# Fitting a nanobody to ketosteroid isomerase

How does a binder grip a surface where much of what is on offer is backbone? This site on an Actinomycetes ketosteroid isomerase combines glycine-rich loops and strands, whose peptide groups need hydrogen-bond partners, with a few aromatic and charged side chains.

Target sequence: MSTIPAAIERFVSATNDGDTEAFVAAFTPDAYLNDWGREFHGRDGVRSWSSTDNIGVQSHFDVVSVEQPDSPGTYVVVLRVSGNGYNGTGPLTFVLQDGLIARLIISE

Starting nanobody: ELQLVESGGGLVQAGGSLTVSCAASGFTFSDYNVGWSRQAPGKERELVAAIYGTDHTIYADTVKGRFTISRDNAKNTLYLQMNSLKPEDTAMYYCAAREPFTDDPTEVSKLYWGQGTQVTVSG

Structure prediction before any mutation:
Amino acid sequence: MSTIPAAIERFVSATNDGDTEAFVAAFTPDAYLNDWGREFHGRDGVRSWSSTDNIGVQSHFDVVSVEQPDSPGTYVVVLRVSGNGYNGTGPLTFVLQDGLIARLIISE
Amino acid sequence: ELQLVESGGGLVQAGGSLTVSCAASGFTFSDYNVGWSRQAPGKERELVAAIYGTDHTIYADTVKGRFTISRDNAKNTLYLQMNSLKPEDTAMYYCAAREPFTDDPTEVSKLYWGQGTQVTVSG
């Protein structure tokens, strides 16, 4: 089992703490977030996503598992998501660059 | 057995309106994350609109202000009202439902899809 990278730990803890600035800081300045085809660009995009889909709906994350597939810098994290928005357990794919989240893909 | 059946698709002129419906059986919509996705030729399936929890609605930016998702829990039916339709909205529209939680913390929430209903916007 791979160690969870610090940026992903910050993504999880900032969400659980409702700390928007810490959440946004876990991403690269030009990050890409795709939520089932909904696209969000840069830290402004990530902040927007968090306000409507994440911290803004009081999401809480519990880490279920972490895998590192054969792609360097890629992590698949299964999160149990609870709160006032989406409730369910599913995979999130993180691509890291320079110790920060460059891409976050949420899909089936 | 859980089933999702879409209906209401068809051919419509640009600028027109159309409502698609999804009837569910074998489960109660109010317990699930529910939504509409679409897939246009040569493109990946994308979320159009969803209802999470009781009242939290999500829309793709490309449809916000034009499409409205709603559900009727008494009829176990999900709706998508599509107004001001554009040729770019042409796609197969799929109803989806996803389980919230199970007792097994390692289990990924199961996702169910309908077979889709075609919406074609001409002009």
């Amino acid at each position: 089992m791979s160690t969870i990278p610090a940026a992903i730990e910050r993504f999880v803890s900032a969400t659980n703490d409702g700390d928007t600035e810490a959440f946004v800081a876990a991403f690269t300045p030009d990050a890409y977030l795709n939520d089932w085809g909904r696209e969000f660009h840069g830290r402004d995009g990530v902040r927007s996503w968090s306000s409507t889909d994440n911290i803004g709906v009081q999401s809480h994350f519990d880490v279920v598992s972490v895998e590192q597939p054969d792609s360097p810098g890629t992590y698949v994290v299964v999160l149990r998501v609870s709160g006032n928005g989406y409730n369910g357990t599913g995979p999130l794919t993180f691509v890291l660059q320079d110790g920060l989240i460059a891409r976050l893909i949420i899909s089936e | 057995e859980l089933q999702l059946v879409e209906s209401g698709g068809g051919l419509v002129q640009a600028g027109g309106s159309l409502t698609v419906s999804c009837a569910a059986s074998g489960f109660t919509f109010s317990d699930y994350n529910v939504g509409w996705s679409r897939q246009a030729p040569g493109k990946e399936r994308e979320l159009v609109a969803a209802i999470y929890g009781t009242d939290h609605t999500i829309y793709a930016d490309t449809v916000k202000g034009r499409f409205t998702i709603s559900r009727d829990n008494a009829k176990n039916t999900l709706y998508l009202q599509m107004n001001s339709l554009k040729p770019e909205d042409t796609a197969m529209y799929y109803c989806a439902a996803r389980e919230p939680f199970t007792d097994d913390p390692t289990e990924v929430s199961k996702l169910y899809w309908g077979q889709g209903t075609q919406v074609t916007v001409s002009g």

Numbering runs sequentially along each chain, with no antibody scheme. The binder's CDR1 and CDR2 meet the target loop around Y86, CDR3 reaches the strands carrying target R80 and T89, and the framework rests against target W36. Every structure and binding outcome here is a computer prediction, and none is measured. Each trial makes substitutions in the running best, initially the starting nanobody.

1. Binder R98 lies against target Y86 and hydrogen-bonds to it, while binder T106 touches target V64. Do R98→M and T106→D leave the target bound more firmly? No, far less firmly, by prediction. No reliable bound arrangement emerges. Methionine cannot reproduce arginine's hydrogen bond, and aspartate brings charge near a valine, so either may contribute.

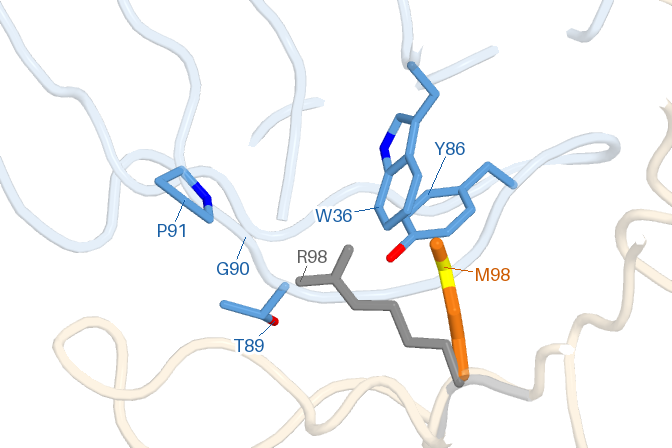
R98→M near target W36 and Y86, with the old side chain gray, the new one orange and target residues blue. These views use one predicted model apiece and draw its polar contacts as dashes; the text goes by what most predictions agree on, which may be fewer bonds.

2. Binder N33 and Y52 both touch target Y86, N33 also hydrogen-bonds to the target's N87 backbone, and binder F101 covers target R80, V81, S82, N87 and G88. Do N33→R, Y52→L and F101→D make the binder stickier? No, it is predicted to be much less sticky. The model cannot place it with confidence, perhaps because neighboring contacts are disturbed together.

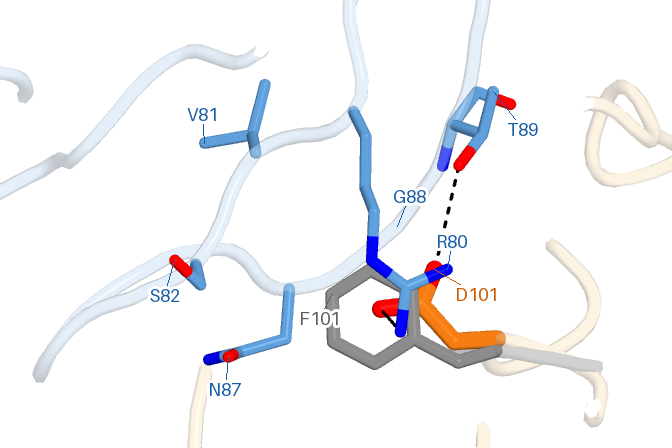
F101→D beside target R80, S82 and N87.

3. Binder H56 hydrogen-bonds to the target's T52 backbone and touches its V57 and G85. Binder T106 meets target V64, and binder E107 grazes target T89. Tighter or looser binding after H56→T, T106→Y and E107→H? Neither, really, as computed. Binder T56 and T54 now bond to the target's N84 backbone, possibly offsetting the lost histidine contacts, while Y106 and H107 keep the old partners. The substitutions are not kept.

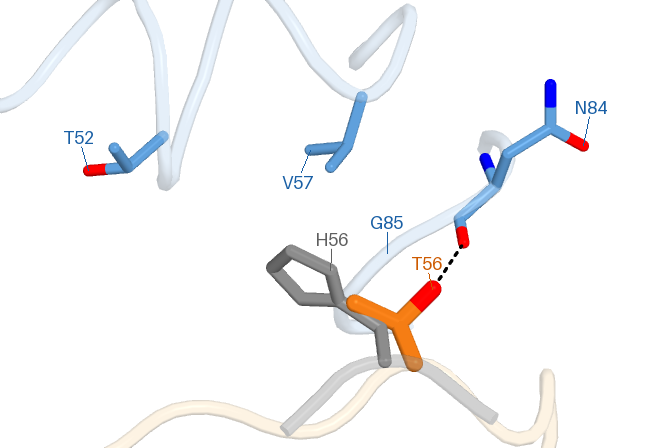
H56→T among target T52, V57, N84 and G85.

4. Binder P100 rests on target N87, and binder S109 hydrogen-bonds to the target's T89 backbone through both its backbone and its side chain. Are P100→L and S109→L harmful or helpful to the complex? Very harmful, the model predicts. It finds no dependable complex, plausibly because leucine replaces serine's hydroxyl with bulk where the backbones approach closely.

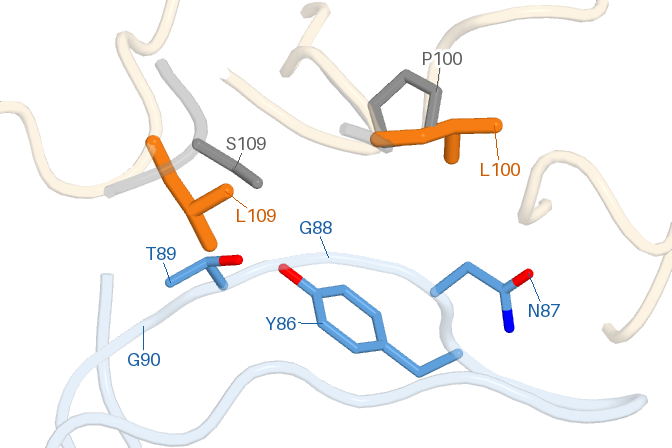
S109→L and P100→L near target N87 and T89.

5. Binder F101 spans the patch around target R80, and binder S109 pairs with target T89. Is the target held more firmly after F101→L and S109→A? No, the predicted hold is far weaker, and the binding geometry is uncertain. Even these modest changes remove a flat ring and a hydroxyl, either of which may matter.

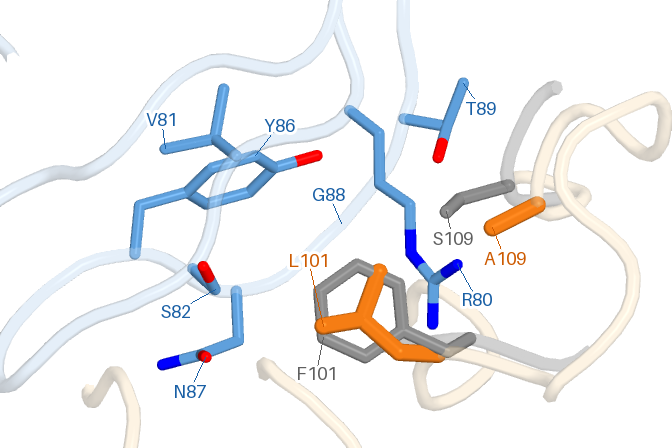
F101→L and S109→A beside target R80, G88 and T89.

6. Binder V108 lightly brushes target V78, T89, G90 and P91, next to binder S109's backbone pairing. Do V108→L and S109→L make the binder stickier? No, far less sticky in the model. No convincing placement appears, and adjacent leucines may be too large to sit against this strand.

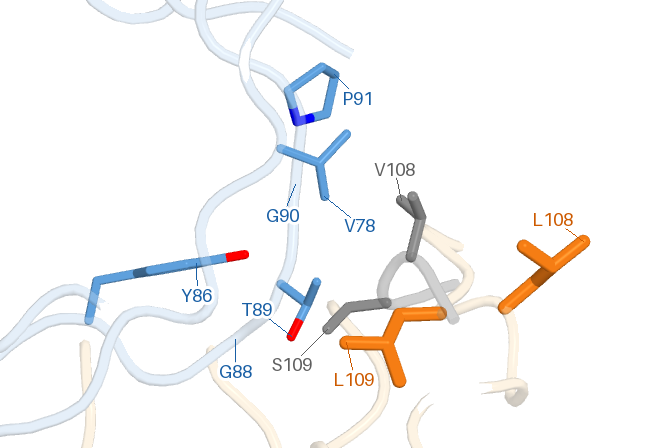
S109→L and V108→L near target V78, T89 and P91.

7. Binder N33 bonds to the target's N87 backbone, binder F101 covers the target's R80 patch, and binder E107 skims target T89. Tighter or looser after N33→L, F101→T and E107→A? Much looser, by prediction. The new contacts cannot be read reliably, but losing the amide or the ring seems likelier to matter than losing the marginal glutamate.

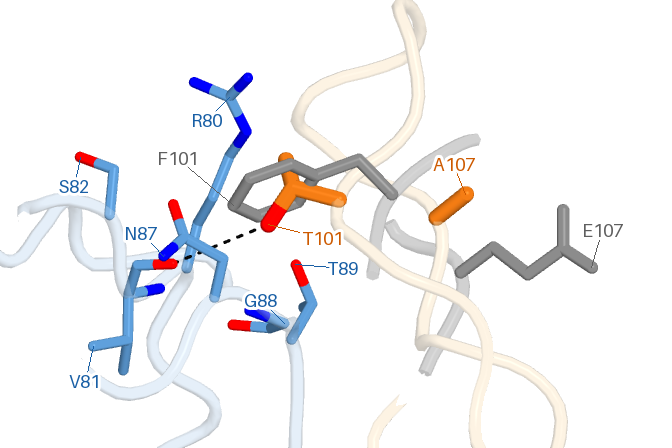
F101→T and E107→A near target R80, N87 and T89.

8. Binder N33 touches target Y86, binder H56 bonds to target T52, and binder F101 lies across target R80 to S82. Are N33→M, H56→Y and F101→Y harmful or helpful? Severely harmful, as modelled, with no trustworthy complex. Keeping a ring at binder position 101 is apparently not enough in this combination.

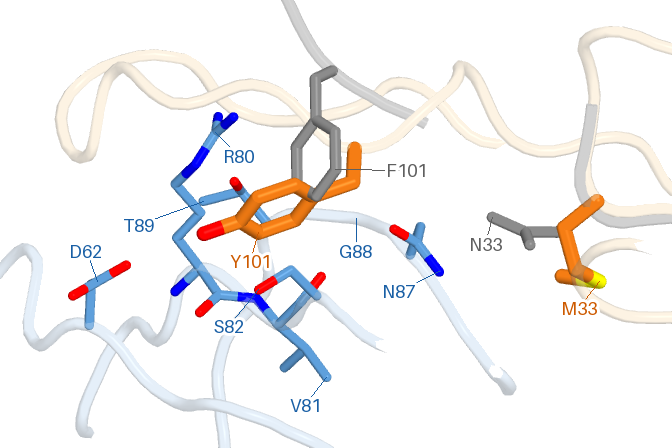
F101→Y and N33→M with target R80, S82 and N87.

9. Binder N33 and F101 both contact target N87, by hydrogen bonding and packing respectively. Might N33→F and F101→S leave the target bound more firmly? No, less firmly, the model says. F33 meets target W36 and Y86, while S101 hydrogen-bonds to target G88 and T89. These gains seem not to repay the lost N87 bond and the reduced packing by binder H56, P100 and T106.

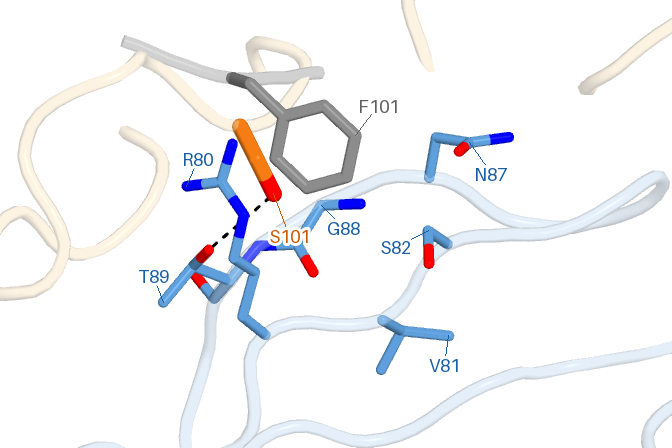
F101→S beside target R80, G88 and T89.

10. Binder F29 has no lasting target contact, and binder I58 leans on target R38. Do F29→L and I58→P make the binder stickier? No, about equally sticky by prediction, and neither is kept. L29 stays out of contact and P58 only grazes target R38 and D53, but a new hydrogen bond from binder H56 to that aspartate may compensate.

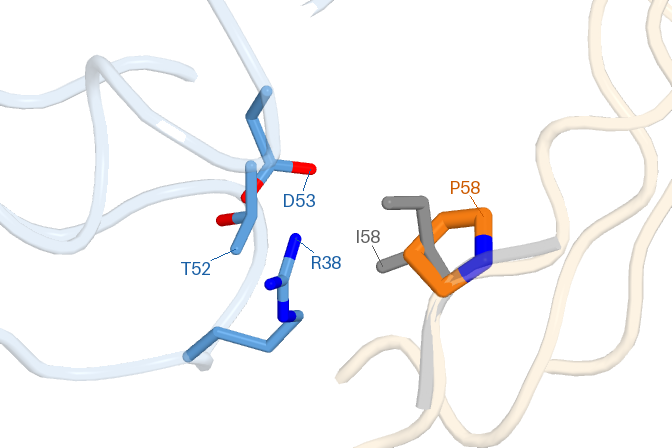
I58→P near target R38, T52 and D53.

11. Binder Y52 lies on target G85 and Y86, and binder F101 reaches from target R80 to N87 and G88. Tighter or looser after Y52→H and F101→M? Looser, as computed. Both replacements keep most or all of their partners, but binder positions 100 and 101 lose target N87. Less complete coverage of the loop may outweigh new contacts from binder T102 and P105 to target R80.

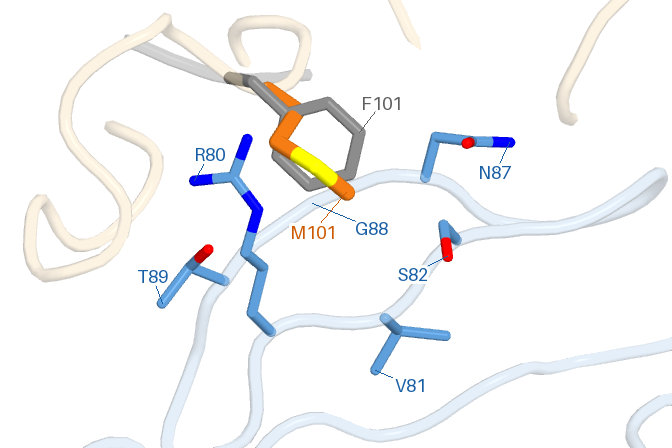
F101→M beside target R80, S82 and N87.

12. Binder Y52 covers target G85 and Y86, while binder V108 sits lightly by target V78 and P91. Are Y52→I and V108→Q harmful or helpful? Strongly harmful in the prediction, which settles on no clear arrangement. Branched isoleucine may cover a glycine less well than a ring does, and glutamine may be too polar for its neighbors.

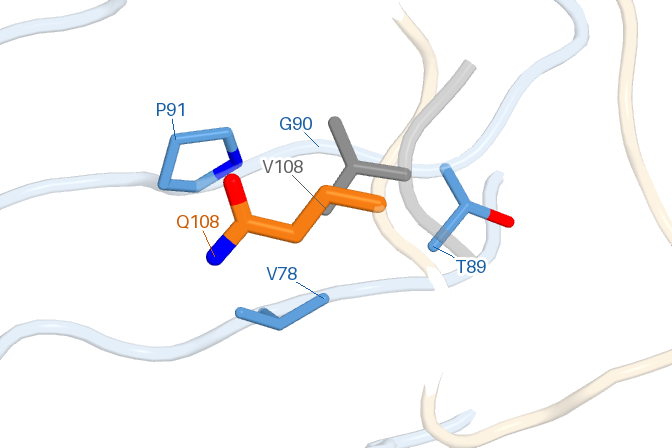
V108→Q among target V78, T89, G90 and P91.

13. Binder P100 touches target N87, binder V108 brushes target V78, and binder S109 pairs with target T89. Do P100→V, V108→R and S109→N give a firmer hold than the running best has? No, a far weaker one is predicted. The binder's position is unresolved, though larger polar residues at 108 and 109 could crowd the backbone pairing.

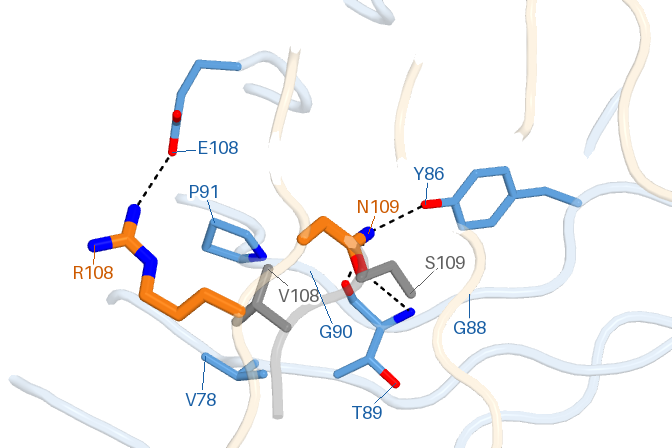
S109→N and V108→R near target V78, T89 and P91.

14. Binder P100 rests on target N87, while binder T57 and T102 make no consistent contact. Do T57→I, P100→V and T102→P make the binder stickier? Yes, stickier by prediction, and all three enter the running best. V100 keeps target N87, P102 grazes target T89, and I57 stays out of contact. Binder V108 now settles onto target V78, although binder R98 and T106 lose their partners. Moving the proline may reshape CDR3 favorably, but no substitution can be credited alone.

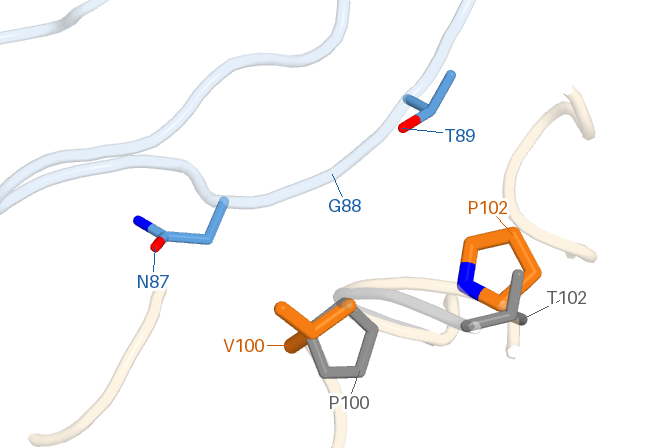
P100→V and T102→P beside target N87, G88 and T89.

15. Binder G53 just reaches target G85, and binder D55 has no stable partner on the target. Tighter or looser after G53→S and D55→G? Tighter, as modelled, and both join the running best. S53 brushes target N87, G55 makes no steady contact, and binder R98 regains its hydrogen bond to target Y86. The direct contacts explain little, so a change in the CDR2 turn may be responsible.

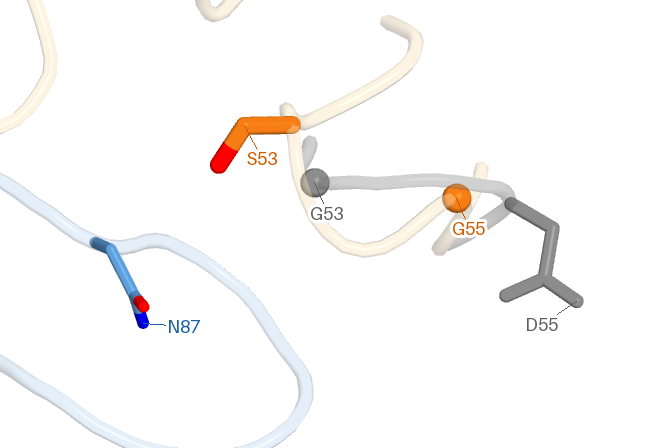
G53→S and D55→G with target N87.

16. Binder V108 now packs against target V78, and binder S109 still pairs with target T89. Are V108→R and S109→N harmful or helpful here? Harmful, by prediction. R108 lies on target T89 instead, and N109 loses the hydrogen bonds to it. Binder L47 also lets go of target W36, suggesting that a poor fit at the strand spreads to the framework.

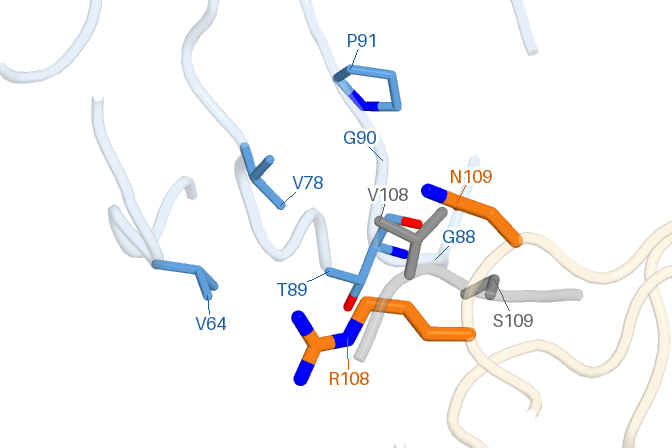
V108→R and S109→N near target V78, T89 and G90.

17. Binder T54 bonds to the target backbone at N84 and G85, binder V108 meets target V78, and binder L111 touches target W36 and E108. Is the target bound more firmly after T54→Q, V108→Q and L111→K? No, far less firmly, as computed. Q54 bonds to target G83, G85 and N87, Q108 touches target V78 and P91, and K111 forms a salt bridge with target E108. However, binder positions 111 and 113 lose target W36, and binder H56 and I58 also lose contacts. The added polar interactions probably cannot replace that packing.

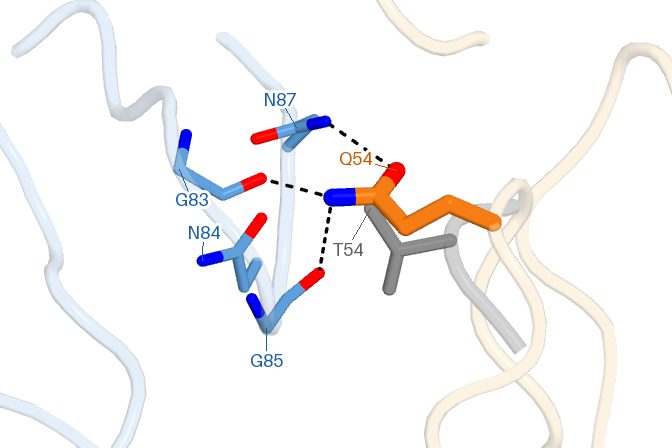
T54→Q among target G83, N84, G85 and N87.

18. Binder R98 bonds to target Y86, while binder V108 and L111 rest on target V78 and W36 respectively. Do R98→G, V108→L and L111→I make the binder stickier? No, much less sticky in the model. L108 and I111 keep their partners, but G98 has none, and the binder shifts, breaking its L47 backbone bond to target W36. Glycine may leave the base of CDR3 too flexible.

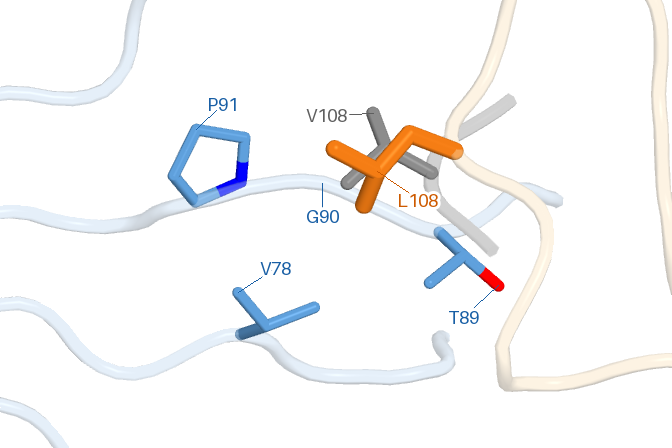
V108→L beside target V78, T89, G90 and P91.

19. Binder G55 makes no lasting contact, and binder F101 covers target R80, V81, S82, N87 and G88. Tighter or looser after G55→D and F101→D? Neither, really, by prediction, so the running best stands. D101 forms a salt bridge with target R80, which may repay the lost ring. The large loss in trial 2 could therefore reflect its other substitutions or the earlier loop sequences.

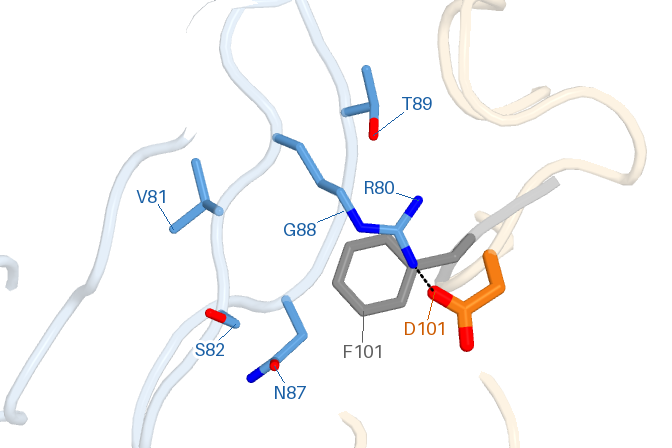
F101→D with target R80, S82 and G88.

The overall best is the design from trial 15, carrying G53→S, D55→G, T57→I, P100→V and T102→P. It is predicted to bind far better than the start, with a confidently modelled interface.

Final nanobody: ELQLVESGGGLVQAGGSLTVSCAASGFTFSDYNVGWSRQAPGKERELVAAIYSTGHIIYADTVKGRFTISRDNAKNTLYLQMNSLKPEDTAMYYCAAREVFPDDPTEVSKLYWGQGTQVTVSG

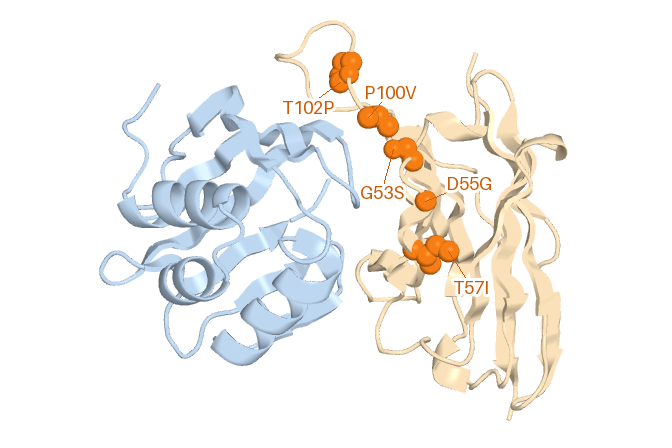
The whole final complex, with the target pale blue, the binder pale orange and side chains that differ from the start as orange spheres.

What does this target want? Because substitutions always come in groups, preferences at single positions are inferences. The predictions favor a close fit along the target's strands: a small hydroxyl at binder S109 for the target's T89 backbone, and a compact hydrophobe at binder V108 for target V78. Around target G85 to N87, they favor the binder's N33 amide, Y52 ring and hydrogen-bonding T54 and R98, although trial 14 improves without the arginine's bond. Target W36 is best served by nonpolar cover from binder L47, L111 and W113.

At binder position 101, the predictions favor phenylalanine, with aspartate facing target R80 a plausible alternative in the final loops. The predicted gains come from lightly engaged loop positions, with I57, V100 and P102 as one set and S53 and G55 as another. The predictions argue against enlarging binder positions 108 and 109, replacing N33, Y52 or R98, or trading the packing on target W36 for extra polar contacts.